The starting design is a 120-residue nanobody that lies against the FMN-dependent NADH-azoreductase of Agrobacterium, with its three CDR loops gathered around a target helix.

Target sequence: MKVFHVNASPRGTISTSLETAEHFLAQLGTAKPIQIDRLNLFSGELPEFGETAAAAKMALFSGAEMSVPQAKAWADVRSVYERLEAADLLVISTPLWNNGTPYALKQFIDIVTQPGWSFGFNPSTGYAPLLTGRKAVLIQASGVYYENIQSGFGSDFNMPYLMDWLDFIGIELAGRIDFSPTVLNMDVNTTKAETLAKAEALALAVAHNGERAHEVTG

Starting nanobody: QVQLQESGGGLVQPGGSLRLSCTASESIYAIHSMGWYRQISGKERELVARINLYTSKIDYSDSVKGRFTITRDNTKNTVYLQMNSLKRGDTAVYYCNARKSRFSPGNDIWGQGTQVTVSS

Computed backbone of the complex, before any changes:
């Protein structure tokens, strides 16, 4: 099984979303042979999708030749997509920042979400996914927010967006793990133990014949 | 395979209320949308209400807007249809429906149906 692990947390030994993802991957690797391609979105490896890459895209669609800088920029964008395309399982570990998606994770999404690569379009029938047959696991850590928290304590627009994006490109959501809350939690060690147990159960479900992950209990 | 368990149907007088429930056998995080259709005797099955479980967008048929409310409880893998101000024309078999992806047409998952009867 080829795994692409996208880490959207800034490098730190205390990242709870990354720790949960590493635990999931370790358990998955004991249940099934895996190869892990790792991308840390804050390591500086992610190419910009700026003026040069946008110009390269326009040249490609118009049939014009790319300049040397444009061809390089487009090749860098394409190489990130090819890592996603090669994977059987996408694992995204992310914090919940400002009720939404960390900017580097949005940059990754914009890079790999290209017409003819991850989605198609027909004027009569609309969009179609191009990455069908792949699965994903989403792992989020949040400080204060948790599901059904009082309205004055934040919102989650990250997980709904990521789930909708995966459906748009045709990647089946195999499971979701939330490590929350990590702040003002008098029982955070219990929360961690429960979250890691859910990660273990999901890893076993994902390993079993590539079937969709069963509902994670608790 | 996702299975749907419906409840809450029955007999009610015009102007009354009922609440339907539909519980999925799997986490609703693995389900793109859920809702209800109804089949009035002698007519084709029609949409009543649908909620996108990823974005929370809700679609109501015009005939039920302002009277019916769809809600969800993710912790119970359940969606609810609150039916207020019921009319005799609301008499139908109500079917829960689930769709795992926007791109899986024809692979809808159906409940067994529950009878709602509005009579004087």
């Amino acid at each position: 099984m080829k795994v692409f692990h996208v880490n959207a947390s800034p490098r730190g030994t205390i990242s709870t979303s990354l720790e949960t993802a590493e635990h999931f991957l370790a358990q998955l690797g004991t249940a099934k042979p895996i190869q892990i391609d790792r991308l840390n979105l804050f390591s500086g490896e992610l190419p910009e999708f700026g003026e040069t890459a946008a110009a390269a895209k326009m040249a490609l669609f118009s049939g014009a030749e790319m300049s040397v800088p444009q061809a390089k920029a487009w090749a860098d964008v394409r190489s990130v997509y090819e890592r996603l395309e090669a994977a059987d399982l996408l694992v995204i570990s992310t914090p919940l920042w400002n009720n939404g998606t960390p900017y580097a994770l949005k940059q990754f999404i914009d890079i790999v979400t290209q017409p003819g690569w991850s989605f198609g379009f027909n004027p009569s029938t609309g969009y179609a996914p191009l990455l069908t047959g792949r699965k994903a696991v989403l792992i989020q850590a949040s400080g204060v927010y948790y599901e059904n928290i009082q309205s004055g304590f934040g919102s989650d627009f990250n997980m709904p967006y990521l789930m909708d994006w995966l459906d748009f490109i045709g990647i089946e959501l195999a499971g979701r793990i939330d490590f929350s809350p990590t702040v003002l939690n008098m029982d955070v060690n219990t929360t961690k133990a429960e979250t890691l147990a859910k990660a273990e159960a999901l890893a076993l479900a994902v390993a079993h014949n590539g079937e969709r992950a069963h509902e994670v209990t608790g | 395979q996702v299975q749907l368990q419906e409840s809450g149907g029955g007999l009610v007088q015009p102007g009354g209320s009922l609440r339907l429930s539909c519980t999925a056998s799997e986490s609703i995080y693995a389900i793109h949308s859920m809702g209800w259709y109804r089949q009035i005797s002698g007519k084709e099955r029609e949409l009543v209400a649908r909620i996108n479980l990823y974005t929370s967008k809700i679609d109501y048929s015009d005939s039920v807007k302002g009277r019916f409310t769809i809600t969800r409880d993710n912790t119970k893998n359940t969606v609810y249809l609150q039916m207020n101000s019921l009319k005799r024309g609301d008499t139908a078999v109500y079917y829960c429906n689930a769709r795992k992806s926007r791109f899986s047409p024809g692979n809808d998952i159906w409940g067994q149906g529950t009878q709602v009867t509005v009579s004087s």

Numbering is sequential along each chain, with no antibody scheme, so residues above 120 are always the target's. The helix presents Met163, Asp164, Asp167 and Phe168. From CDR3, Arg102 forms salt bridges with both aspartates, Ser101 hydrogen bonds to Asp167, and Phe103 lies against Ala128, Pro129, Asp167 and Phe168. In CDR2, Tyr54 rests on Met163 and Thr55 on Asp164. In CDR1, His32 meets Asp167, while Tyr29 touches Met163 and Arg176 and, like framework Asn74, hydrogen bonds to Glu147.

All structures and effects on binding here are computed from a model's assessment of the interface, not measured. Each candidate is built on the best design so far, the template, and compared with it.

The first candidate, T55Y+S101D, has lower predicted affinity than the starting design. It cannot be placed reliably on the target, so its contacts are unknown. An aspartate replacing the serine that bonded to target Asp167 would plausibly be repelled, but that effect cannot be separated from the larger ring at position 55.

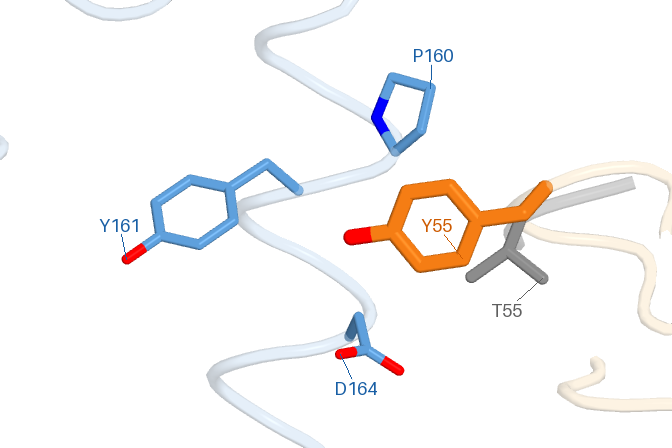
T55Y, with the old side chain in gray, the new one in orange, and target Pro160, Tyr161 and Asp164 in blue. These views use one predicted model apiece and draw its polar contacts as dashes; the discussion ignores those that don't recur across predictions.

R102L is predicted to be deleterious. The arginine paired with target Asp164 and Asp167, bonded to the Asp164 backbone and leaned on Phe168. Leucine could supply only the nonpolar part of this, and the lack of a dependable pose suggests that the polar part helps locate the binder.

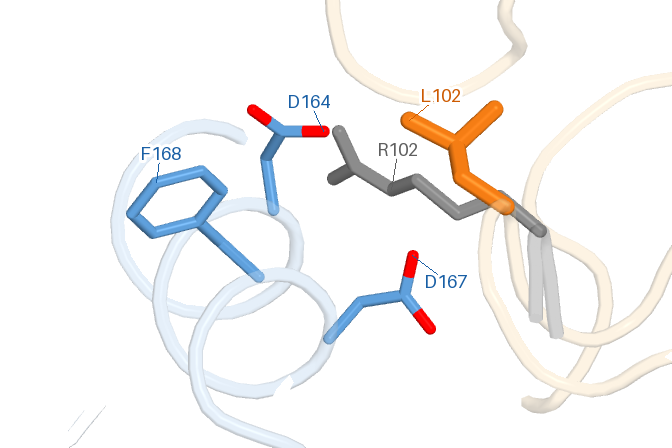
R102L beside target Asp164, Asp167 and Phe168.

With Y29F+Y54F+S101R+R102K, predicted binding is weaker. The swaps remove both tyrosine hydroxyls, enlarge the serine next to target Asp167 and trade a branched guanidinium for a single amine. The binding arrangement becomes uncertain, and no one swap can be blamed.

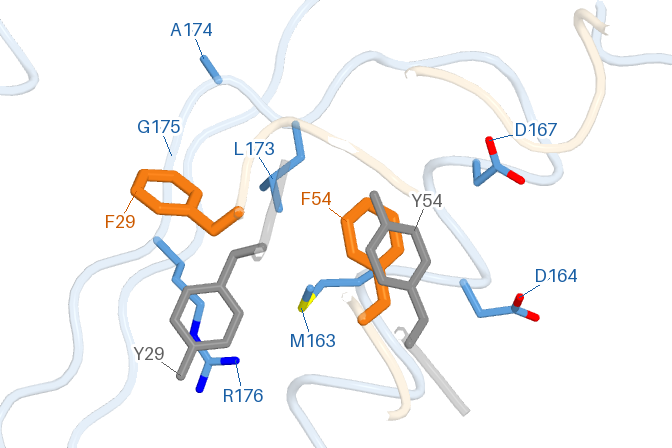
Y29F+Y54F near target Met163, Asp164, Asp167 and Arg176.

E26D+Y54Q is expected to reduce affinity. Binder Glu26 had no consistent partner, whereas Tyr54 covered target Met163. Losing an aromatic ring beside methionine is the likelier cause, although there is no trustworthy pose to confirm it.

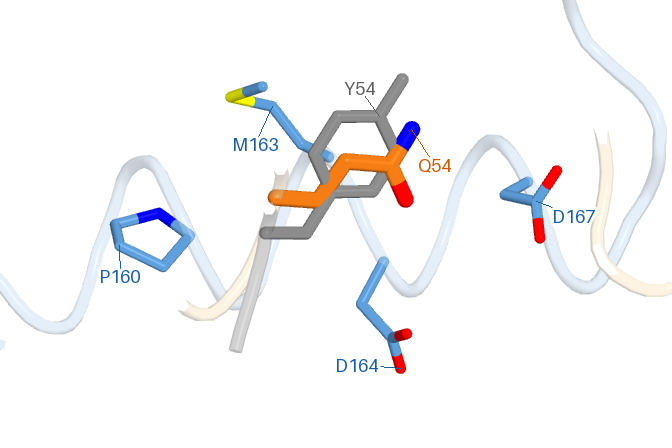
Y54Q with target Pro160, Met163, Asp164 and Asp167.

For T55W, predicted affinity is much higher, and this candidate becomes the template. Threonine reached only target Asp164, while tryptophan spreads over Pro160, Tyr161 and Asp164 and hydrogen bonds to the aspartate. The indole appears to suit a patch where rings adjoin a carboxylate, since it offers both a broad face and an NH donor. Neighbouring Tyr54 also gains contact with Asp164 and Asp167, although binder Glu26 now lies near the like-charged Glu172.

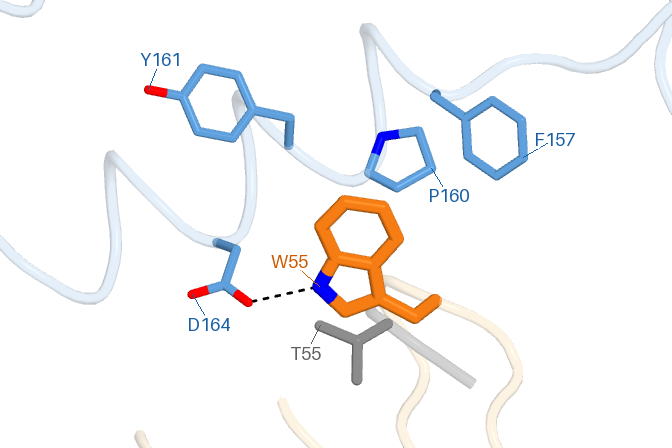
T55W against target Phe157, Pro160, Tyr161 and Asp164.

Y29V+Y54F is predicted to be damaging. Val29 still meets target Arg176 but lacks the hydrogen bond to Glu147, and Phe54 keeps Met163 and Asp164 while losing Asp167. Each swap removes a hydroxyl near an acidic group, so either could contribute.

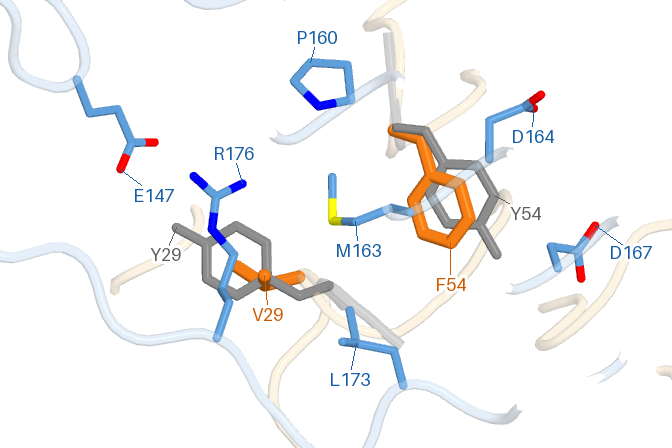
Y29V+Y54F among target Glu147, Met163, Asp164, Asp167 and Arg176.

Predicted binding is far weaker for W55N+R99K+S104P+P105D. Asn55 holds none of the tryptophan's contacts with target Pro160, Tyr161 and Asp164. The three CDR3 positions have no lasting contact before or after, which points to the missing indole, though a change in loop shape may add to the loss.

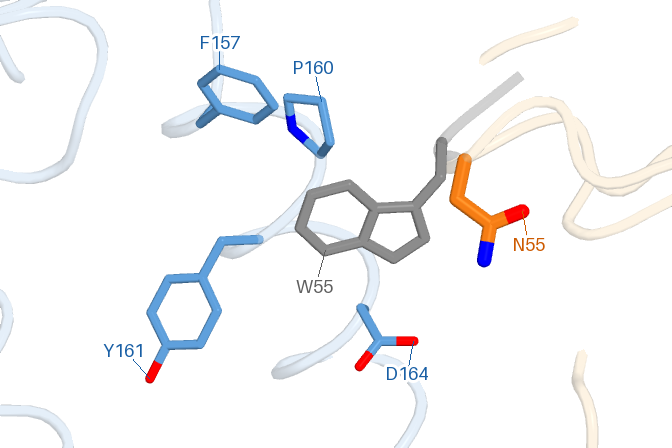
W55N beside target Phe157, Pro160, Tyr161 and Asp164.

W55F is predicted to be strongly deleterious. Phenylalanine still covers target Pro160, Tyr161 and Asp164 but cannot donate the hydrogen bond to Asp164. Binder Tyr54 also parts from Asp167, and Lys100 from Glu172. An aromatic ring alone therefore seems insufficient, and the indole's NH, its greater size or both probably matter.

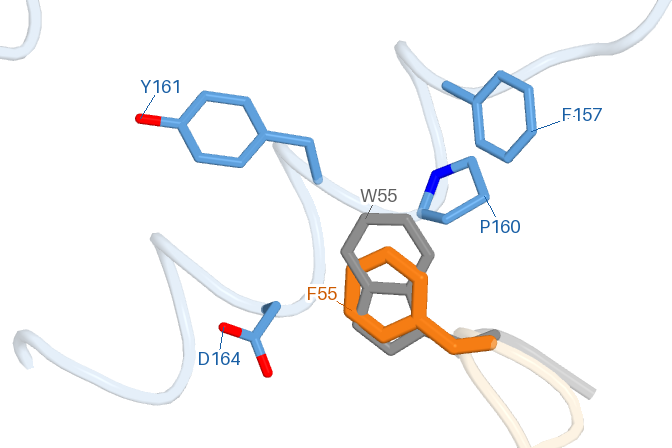
W55F beside target Phe157, Pro160, Tyr161 and Asp164.

L53T+W55T+S104P+D108Q is expected to reduce affinity sharply. No well-defined complex emerges. Of the replaced residues, only Trp55 consistently touched the target, and returning it to threonine undoes the earlier gain, although the other swaps may contribute indirectly.

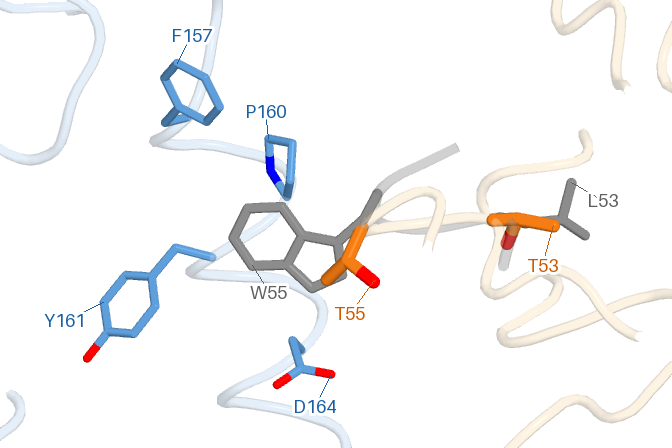
L53T+W55T with target Phe157, Pro160, Tyr161 and Asp164.

Y29R lowers predicted affinity. Arginine replaces the tyrosine's hydrogen bond with salt bridges to target Glu147 and Asp178, but it also lies against the positively charged Arg176. Repulsion there may outweigh the new pairings, and contacts elsewhere are both gained and lost. A charged side chain has to suit all its neighbours.

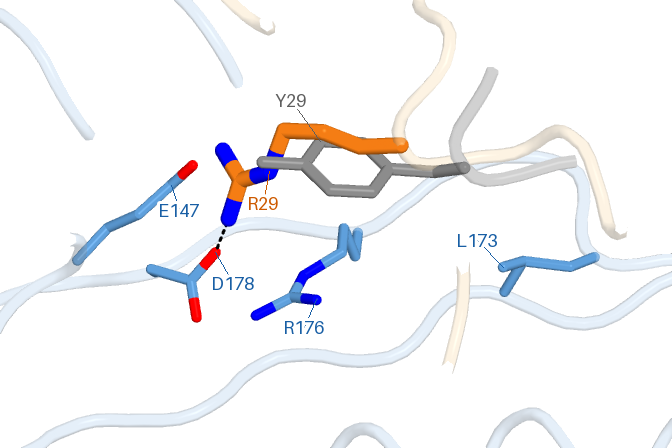
Y29R among target Glu147, Leu173, Arg176 and Asp178.

A30L+H32F is predicted to be beneficial, and both swaps enter the template. Ala30 only grazed target Leu173, whereas Leu30 settles against Leu173 and Ala174. Position 32 makes marginal contact with Asp167 as either residue. Added nonpolar burial at position 30 is the natural reading, though the swaps are not tested apart and binder Glu26 also ceases to crowd Glu172.

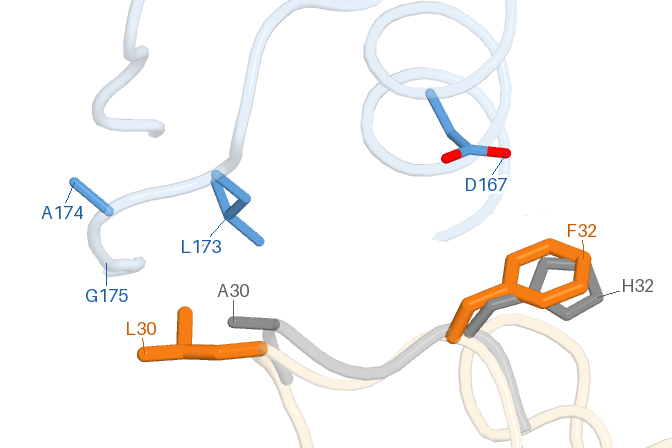
A30L+H32F near target Asp167, Leu173, Ala174 and Gly175.

E26D+I58K+F103Y+P105D is expected to enhance affinity and is carried forward whole. Like the phenylalanine, Tyr103 lies on target Pro129 and Phe168, but it touches Ala128 in place of Tyr127 and adds a hydrogen bond to the Phe168 backbone. Elsewhere, binder Lys100 gains a salt bridge with Glu172, and Tyr54 regains Asp167. The new hydroxyl is a plausible contributor, but the other swaps, though without regular target contact, could act through loop shape or charge.

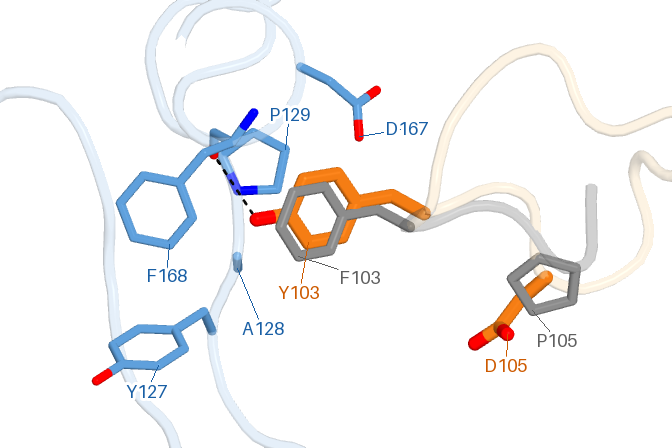
F103Y+P105D with target Tyr127, Ala128, Pro129 and Phe168.

With G106A, predicted binding is weaker. Neither residue engages the target, yet nearby Arg102 loses its salt bridge to Asp167 and its bond to the Asp164 backbone. New contacts from Tyr54 and Tyr103 apparently do not compensate. Glycine may permit a CDR3 conformation that aims the arginine at the helix.

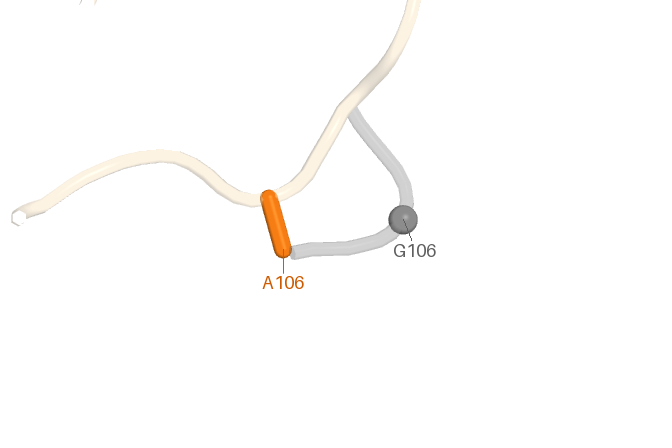
G106A, with the old binder laid onto the new pose and no target residue close enough to draw.

K57R is predicted to be neutral, and the template keeps its lysine. Both side chains are positive and neither holds onto the target, so the interface has little to respond to.

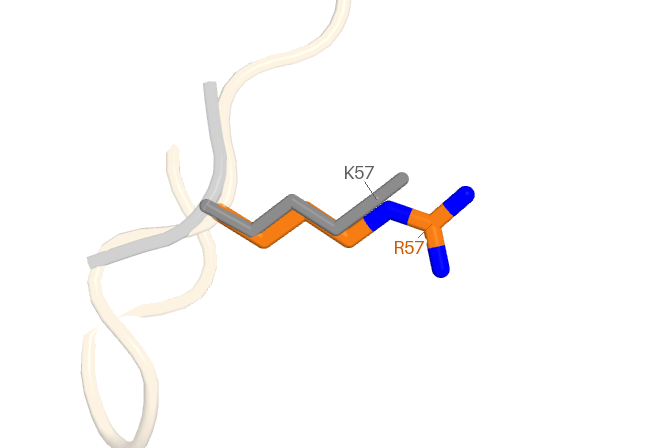
K57R, with no target residue near enough to show.

R102G gives a far lower predicted affinity. Removing the side chain takes away the means of pairing with target Asp164 and Asp167 and of covering Phe168, and the binder no longer has a reliable placement. Together with the leucine result, this suggests that both the charge and the long stem of arginine count, though glycine may also loosen the loop.

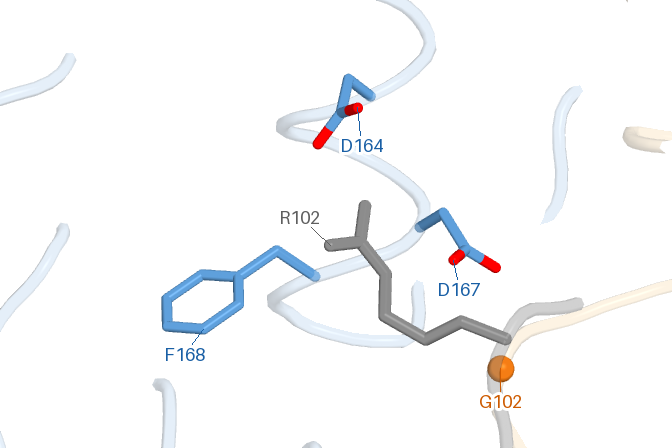
R102G laid onto the earlier design's pose, with target Asp164, Asp167 and Phe168.

Y54R+R102V is predicted to be severely damaging. Both original residues lay along the target's acidic helix, and the new arrangement is too uncertain to describe. Valine cannot form the salt bridges of Arg102, and an arginine at position 54 does not appear to stand in for it.

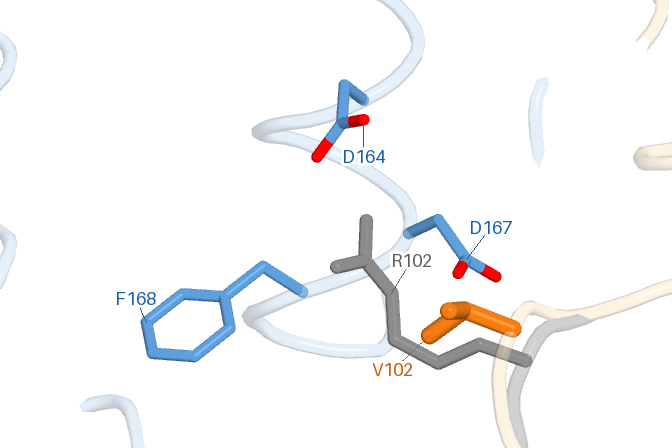
R102V laid onto the earlier design's pose, with target Asp164, Asp167 and Phe168.

For Y29R+L30W+Y54L+Y103R, predicted binding is much weaker, and the binder shifts on the target. Arg29 touches Glu147 without the former hydrogen bond, Trp30 leaves Leu173 and Ala174 for Arg176, and Leu54 exchanges Asp167 for Pro160. Arg103 gains a salt bridge and a backbone hydrogen bond with Asp167 but gives up Ala128 and Phe168, while Lys100 loses its pairing with Glu172. The new charge pair seems a poor exchange for such widespread disruption.

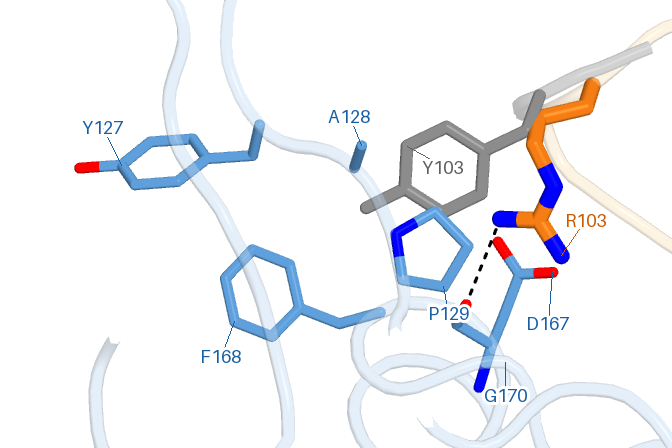
Y103R near target Ala128, Pro129, Asp167 and Phe168.

L30F+K100I is expected to reduce affinity. Phe30 retains target Leu173 and Ala174 and extends to Gly175, whereas Ile100 forfeits the salt bridge with Glu172 and finds no other partner. The lost pairing is the clearer explanation, although a poorer fit of the ring cannot be excluded.

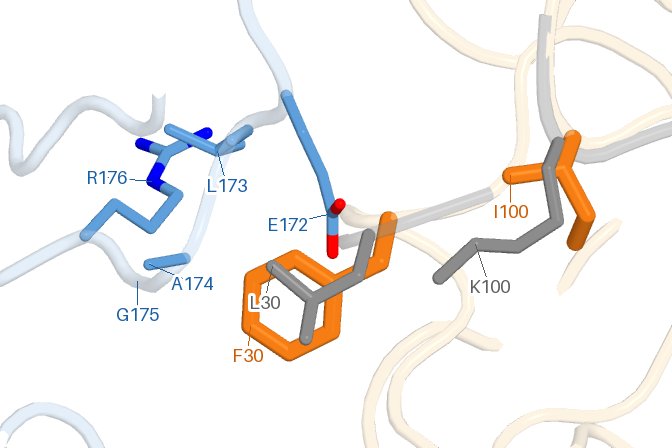
L30F+K100I along target Glu172, Leu173, Ala174 and Gly175.

The best design overall is E26D+A30L+H32F+T55W+I58K+F103Y+P105D. Its predicted binding is far stronger than that of the starting nanobody, and its interface is modelled with confidence.

Final nanobody: QVQLQESGGGLVQPGGSLRLSCTASDSIYLIFSMGWYRQISGKERELVARINLYWSKKDYSDSVKGRFTITRDNTKNTVYLQMNSLKRGDTAVYYCNARKSRYSDGNDIWGQGTQVTVSS

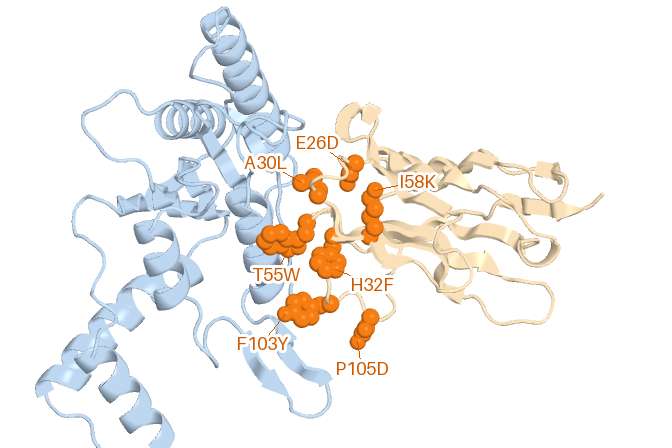
The whole final complex, with the target in pale blue, the binder in pale orange and side chains that differ from the start as orange spheres.

The predictions favor a binder that meets this target's acidic helix with side chains combining a sizeable surface with hydrogen-bond donors. The firmest evidence, from single swaps, is for tryptophan at position 55, covering Pro160 and Tyr161 while bonding to Asp164, and for arginine at 102, bridging Asp164 and Asp167. Glycine at 106 appears to support that arginine, and tyrosine is preferred to arginine at 29, between Glu147 and Arg176.

Combined swaps point less certainly to tyrosine at 54 over Met163, tyrosine at 103 against Pro129 and Phe168, leucine at 30 on Leu173 and Ala174, lysine at 100 opposite Glu172, and a small neutral donor at 101 beside Asp167. The predictions argue against shrinking Trp55 or Arg102, stripping hydroxyls from the interface tyrosines, or adding a charge beside a like charge on the target, even where doing so creates new salt bridges.